The target was a GCN5-related N-acetyltransferase from Trichodesmium erythraeum.

Target sequence: MLKLSNVKRLSMTISIQPVSTSEQLNLCYQMQTAIFHHELNLLGMQIPDNYDRLSLYVQIIDSKVVVGTYRIVPNTSLGLPIEETGFNFNQIDQNKVCEMSRLVLVKEN

Starting nanobody, numbered sequentially along the chain: QVQLVESGGGLVQPGRSLRLSCAASGYTFSDNAMAWYRQAPGKQRELVASIFSNSVAIYADSVKGRFTISRDNGKNTVYLQMNSLKPEDTAVYYCNVLGKNYWGQGTQVTVSS

All structures and outcomes described here were computed, and none was measured in a binding experiment.

## Candidate 1: F52Y

The substitution F52Y ranked far worse than the starting design. Phe52, in the nanobody's CDR2, had rested against the target's Leu27, Gln30, Met31, Ala34 and Val106, whereas the tyrosine variant could not be placed reliably. This largely nonpolar pocket probably had no room or hydrogen-bonding partner for the added hydroxyl.

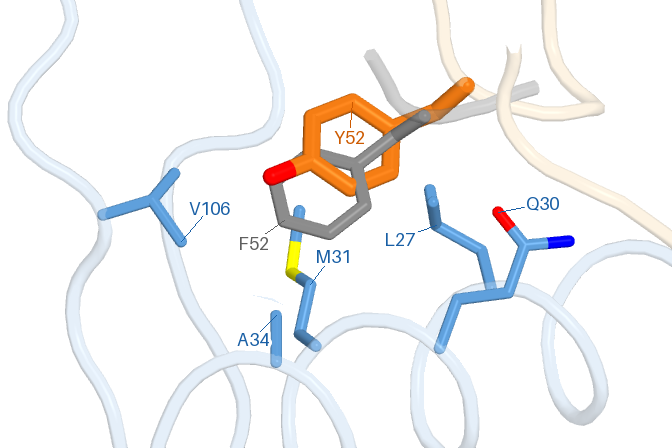
F52Y beside Leu27, Gln30, Met31, Ala34 and Val106, with the old side chain gray, the new one orange and target residues blue. Dashes in these pictures mark polar contacts in a single prediction; only those that persist from model to model count as bonds in the text.

## Candidate 2: S53K and Y59F

Together, S53K and Y59F in CDR2 were predicted to destabilize the complex severely. Ser53 had hydrogen-bonded to the target's Gln30 through both backbone and side chain, while Tyr59 only grazed target Asn109. No dependable binding mode emerged. A long lysine may have been unable to replace the compact serine, although neither substitution was tested alone.

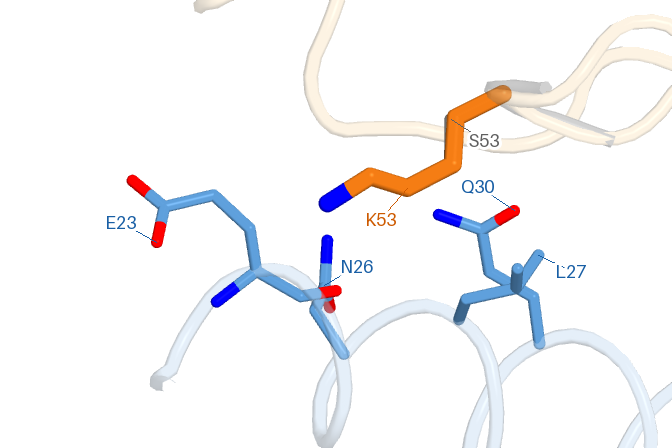
S53K laid onto the earlier design's pose, near target Glu23, Asn26, Leu27 and Gln30.

## Candidate 3: S55T and L98N

With S55T and L98N, the modelled interface deteriorated sharply, leaving the nanobody's position uncertain. Ser55 in CDR2 had made no consistent target contact, but Leu98 in CDR3 had lain against the target's helical Ala34 and His38. Putting a polar amide in that hydrophobic contact was the likelier, though unproven, cause.

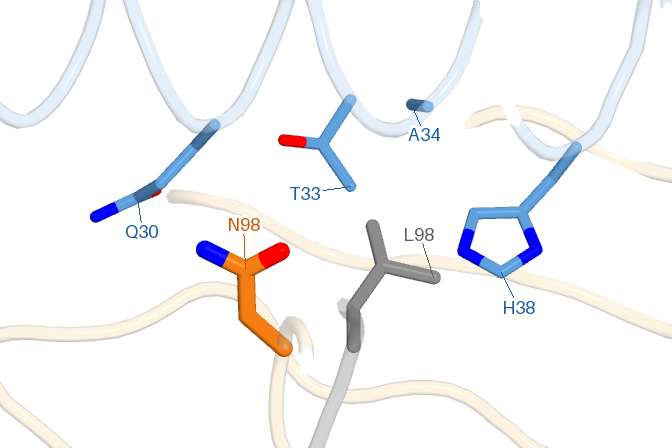
L98N laid onto the earlier design's pose, near target Gln30, Thr33, Ala34 and His38.

## Candidate 4: N54M and I58Q

The CDR2 pair N54M and I58Q ranked worse than the baseline. Asn54 had touched the target's Leu27 and hydrogen-bonded to the backbone of its Val66, while Ile58 covered target Val106. The variant's pose was unreliable. Methionine cannot reproduce the amide's hydrogen bond, and glutamine is a polar partner for valine, so either could have contributed.

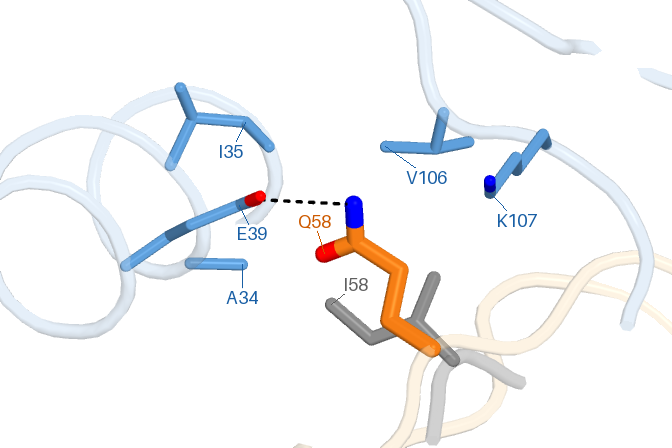
I58Q with target Ala34, Ile35, Glu39, Val106 and Lys107.

## Candidate 5: F52Y, V56I and L98F

Combining F52Y, V56I and L98F made the modelled interface deteriorate greatly, with no trustworthy placement. Val56 in CDR2 had only skimmed the target's Val65, Val66 and Val106, while the other substitutions enlarged side chains already set against the target helix. Because F52Y alone had been very damaging, little could be learned about its companions.

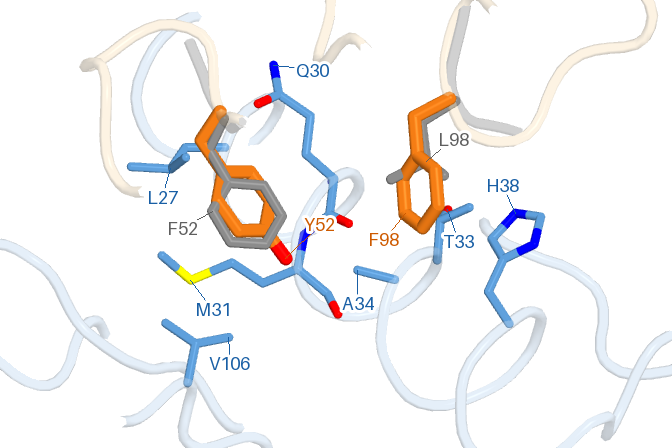
F52Y and L98F laid onto the earlier design's pose, near target Leu27, Gln30, Met31, Thr33, Ala34, His38 and Val106.

## Candidate 6: S53R and L98F

The candidate carrying S53R and L98F ranked far worse and could not be docked with confidence. Arginine replaced the small hydrogen-bonding partner of target Gln30, and a rigid ring replaced the leucine beside target Ala34 and His38. Crowding at either site was plausible.

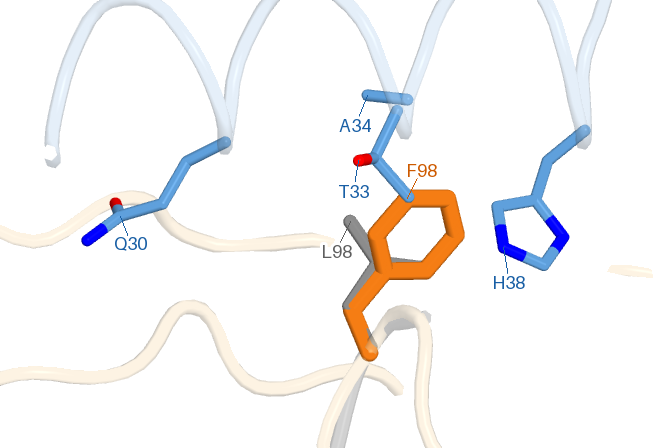
L98F laid onto the earlier design's pose, near target Gln30, Thr33, Ala34 and His38.

## Candidate 7: Y59L

Y59L left the ranking essentially unchanged, and the starting design remained the baseline. Like tyrosine, leucine merely brushed the target's Asn109, suggesting that the tyrosine ring had contributed little at this edge of the interface.

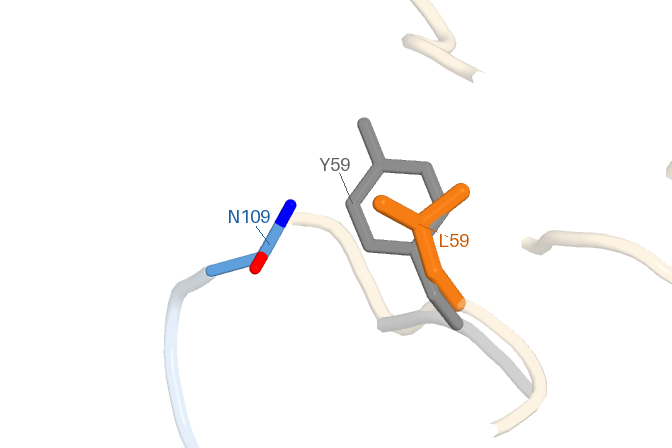
Y59L beside target Asn109.

## Candidate 8: Y59H

Y59H was predicted to stabilize the complex and became the new baseline. In place of tyrosine's glancing contact with target Asn109, histidine formed a hydrogen bond to Glu108 in the same loop. Its ring can donate a hydrogen bond to a carboxylate, which leucine cannot, and this probably explained the gain.

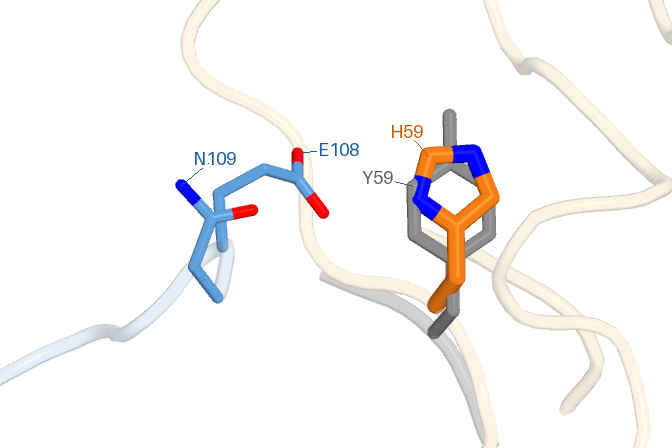
Y59H with target Glu108 and Asn109.

## Candidate 9: D31S and N32S

The modelled interface improved with the CDR1 substitutions D31S and N32S, and both were carried forward. Ser31 kept the backbone hydrogen bonds to the target's Asn26 and Gln30, and Ser32 stayed at the fringe of Gln30. Elsewhere, the nanobody's Ile58 gained contact with target Glu108. The unchanged local contacts did not explain the improvement; smaller side chains or the loss of a charge may have let the nanobody settle differently.

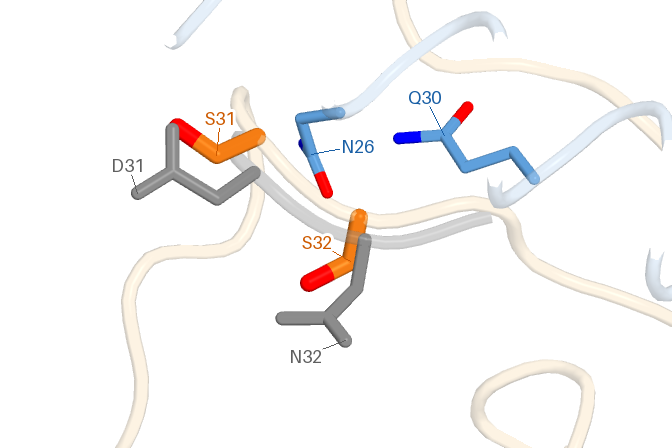
D31S and N32S near target Asn26 and Gln30.

## Candidate 10: F52W and V56A

F52W with V56A ranked far worse than the updated baseline, and no convincing pose was found. Tryptophan may have overfilled the phenylalanine's pocket between the target helix and Val106, consistent with the earlier tyrosine result. Trimming the nanobody's Val56, despite its faint contacts, could also have mattered.

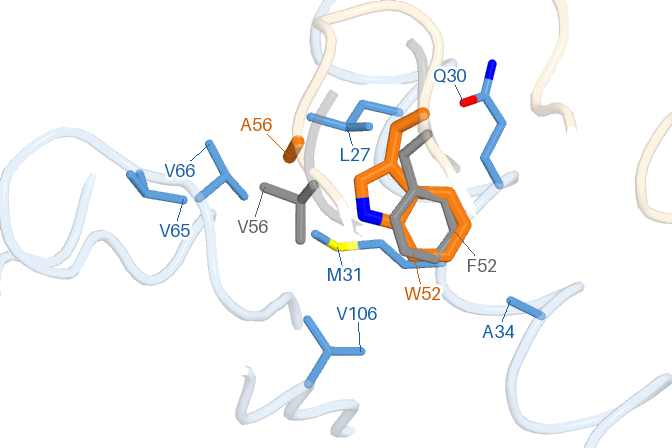
F52W and V56A with target Leu27, Gln30, Met31, Ala34, Val65, Val66 and Val106.

## Candidate 11: A33V and L98I

A33V and L98I were jointly predicted to destabilize the complex greatly, leaving its arrangement unresolved. Ala33 in CDR1 had sat against target Gln30, and Leu98 by now touched target Thr33 as well as Ala34 and His38. Both replacements branch close to the backbone, a shape that may have fitted poorly against the helix despite their hydrophobicity.

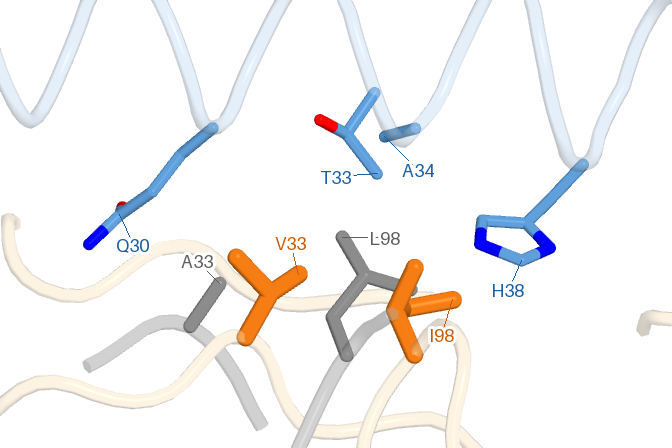
L98I and A33V with target Gln30, Thr33, Ala34 and His38.

## Candidate 12: S50I, S55D and I58L

The CDR2 combination of S50I, S55D and I58L ranked better and was adopted as the baseline. Ile50 reached the target's Ala34, where serine had made no lasting contact. Asp55 stayed clear of the target, Leu58 preserved the contacts with target Val106 and Glu108, and the nanobody's Phe52 lost touch with target Leu27. Added nonpolar packing at Ala34 was an attractive explanation, but S50I was not isolated.

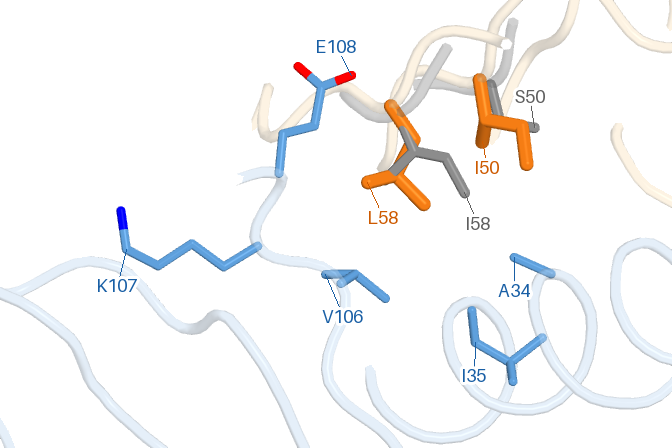
I58L and S50I with target Ala34, Ile35, Val106, Lys107 and Glu108.

## Candidate 13: L58I

The reversion L58I ranked about the same as the baseline, so leucine was retained. Either isomer lay against the target's Val106 and Glu108. This suggested that the preceding gain had come from S50I, S55D or both.

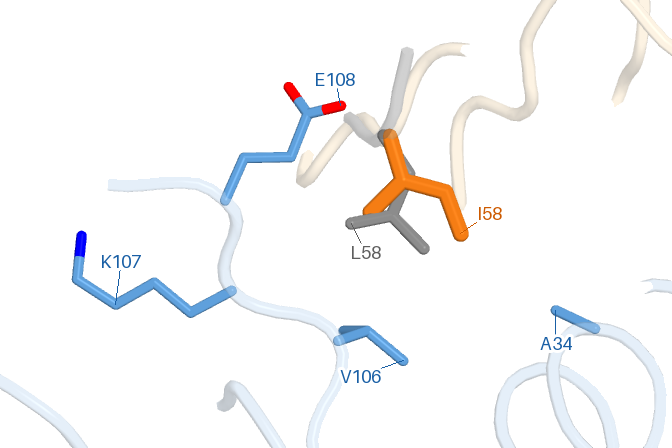
L58I with target Ala34, Val106, Lys107 and Glu108.

## Candidate 14: F52V and N54L

Under F52V and N54L, the modelled interface deteriorated drastically and the binding mode became uncertain. Valine probably underfilled the space that Phe52 had occupied among target Gln30, Met31, Ala34 and Val106. Leucine, like methionine earlier, could not supply Asn54's hydrogen bond to the target's Val66 backbone. The two effects could not be separated.

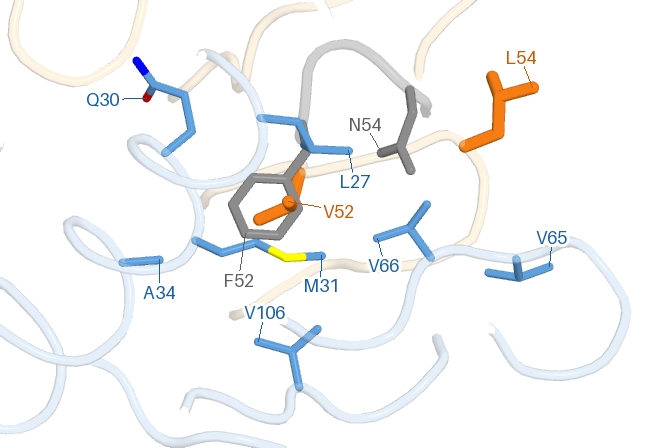
F52V and N54L with target Leu27, Gln30, Met31, Ala34, Val65, Val66 and Val106.

## Candidate 15: I50K and L58Y

I50K together with L58Y ranked far worse. Lys50 still met target Ala34 and added a salt bridge to Glu39. Tyr58, however, gave up leucine's packing against target Val106 and Glu108 for marginal contact with Lys107 and Asn109, and the nanobody's Leu98 parted from target Thr33. The new ion pair apparently did not offset the lost packing or the possible cost of partly burying a charge.

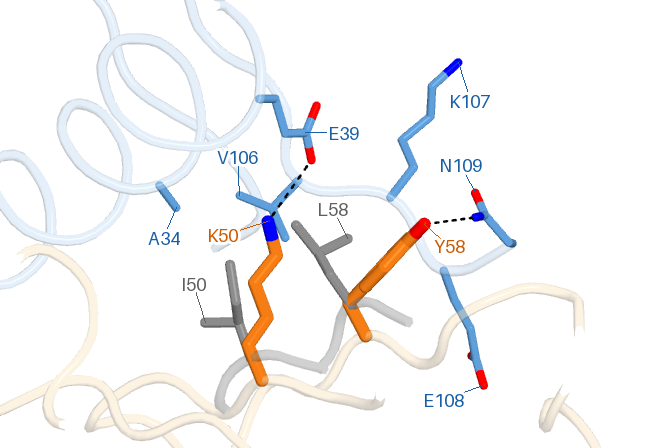
L58Y and I50K with target Ala34, Glu39, Val106, Lys107, Glu108 and Asn109.

## Candidate 16: S53G

S53G was predicted to destabilize the complex and was not kept. Glycine retained the backbone hydrogen bond to target Gln30 but lost the side-chain one. The nanobody's Ser31 exchanged its backbone bond to target Asn26 for a hydrogen bond to Glu23, and framework Tyr37 and Leu47 came against target His38. These additions did not compensate, suggesting that the serine hydroxyl had helped hold CDR2 in place.

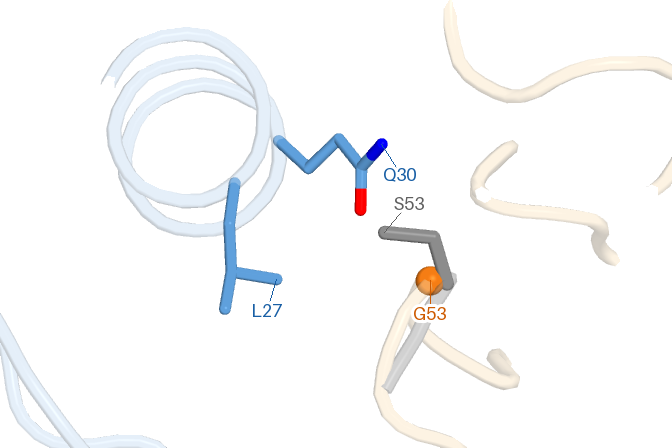
S53G with target Leu27 and Gln30.

## The resulting design and the target's preferences

The best design was candidate 12, which carried D31S, N32S, S50I, S55D, I58L and Y59H. It ranked far better than the start, and its interface was predicted with moderate confidence.

Final sequence: QVQLVESGGGLVQPGRSLRLSCAASGYTFSSSAMAWYRQAPGKQRELVAIIFSNDVALHADSVKGRFTISRDNGKNTVYLQMNSLKPEDTAVYYCNVLGKNYWGQGTQVTVSS

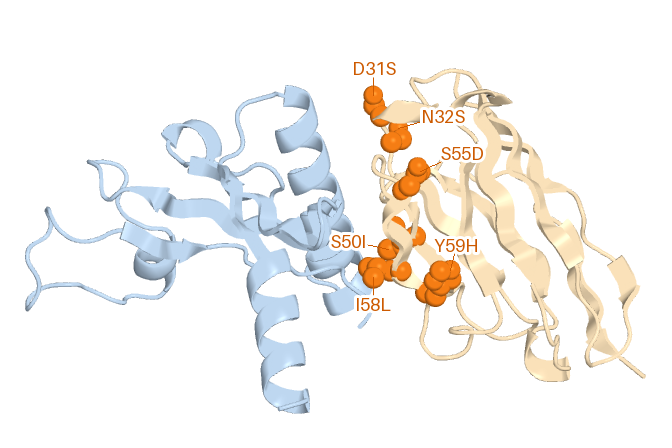
The final complex, with the target pale blue, the nanobody pale orange and side chains that differ from the start as orange spheres.

The predictions favored a close, nonpolar fit to the target helix around Gln30 and Ala34, with phenylalanine at nanobody position 52, flanked by Ala33, Ile50 and Leu98. Leucine or isoleucine at 58 suited the target's Val106. Around this core they favored specific hydrogen bonds: Ser53 to target Gln30, the Ser31 backbone to Asn26 and Gln30, Asn54 to the Val66 backbone, and His59 to Glu108.

The clearest substitutions to avoid were tyrosine at 52 and glycine at 53, each unfavorable alone. Evidence from combined substitutions also argued, less firmly, against resizing Phe52, enlarging Ala33, replacing Leu98, or introducing long basic residues at 50 or 53, hydrophobic residues at 54, or glutamine or tyrosine at 58.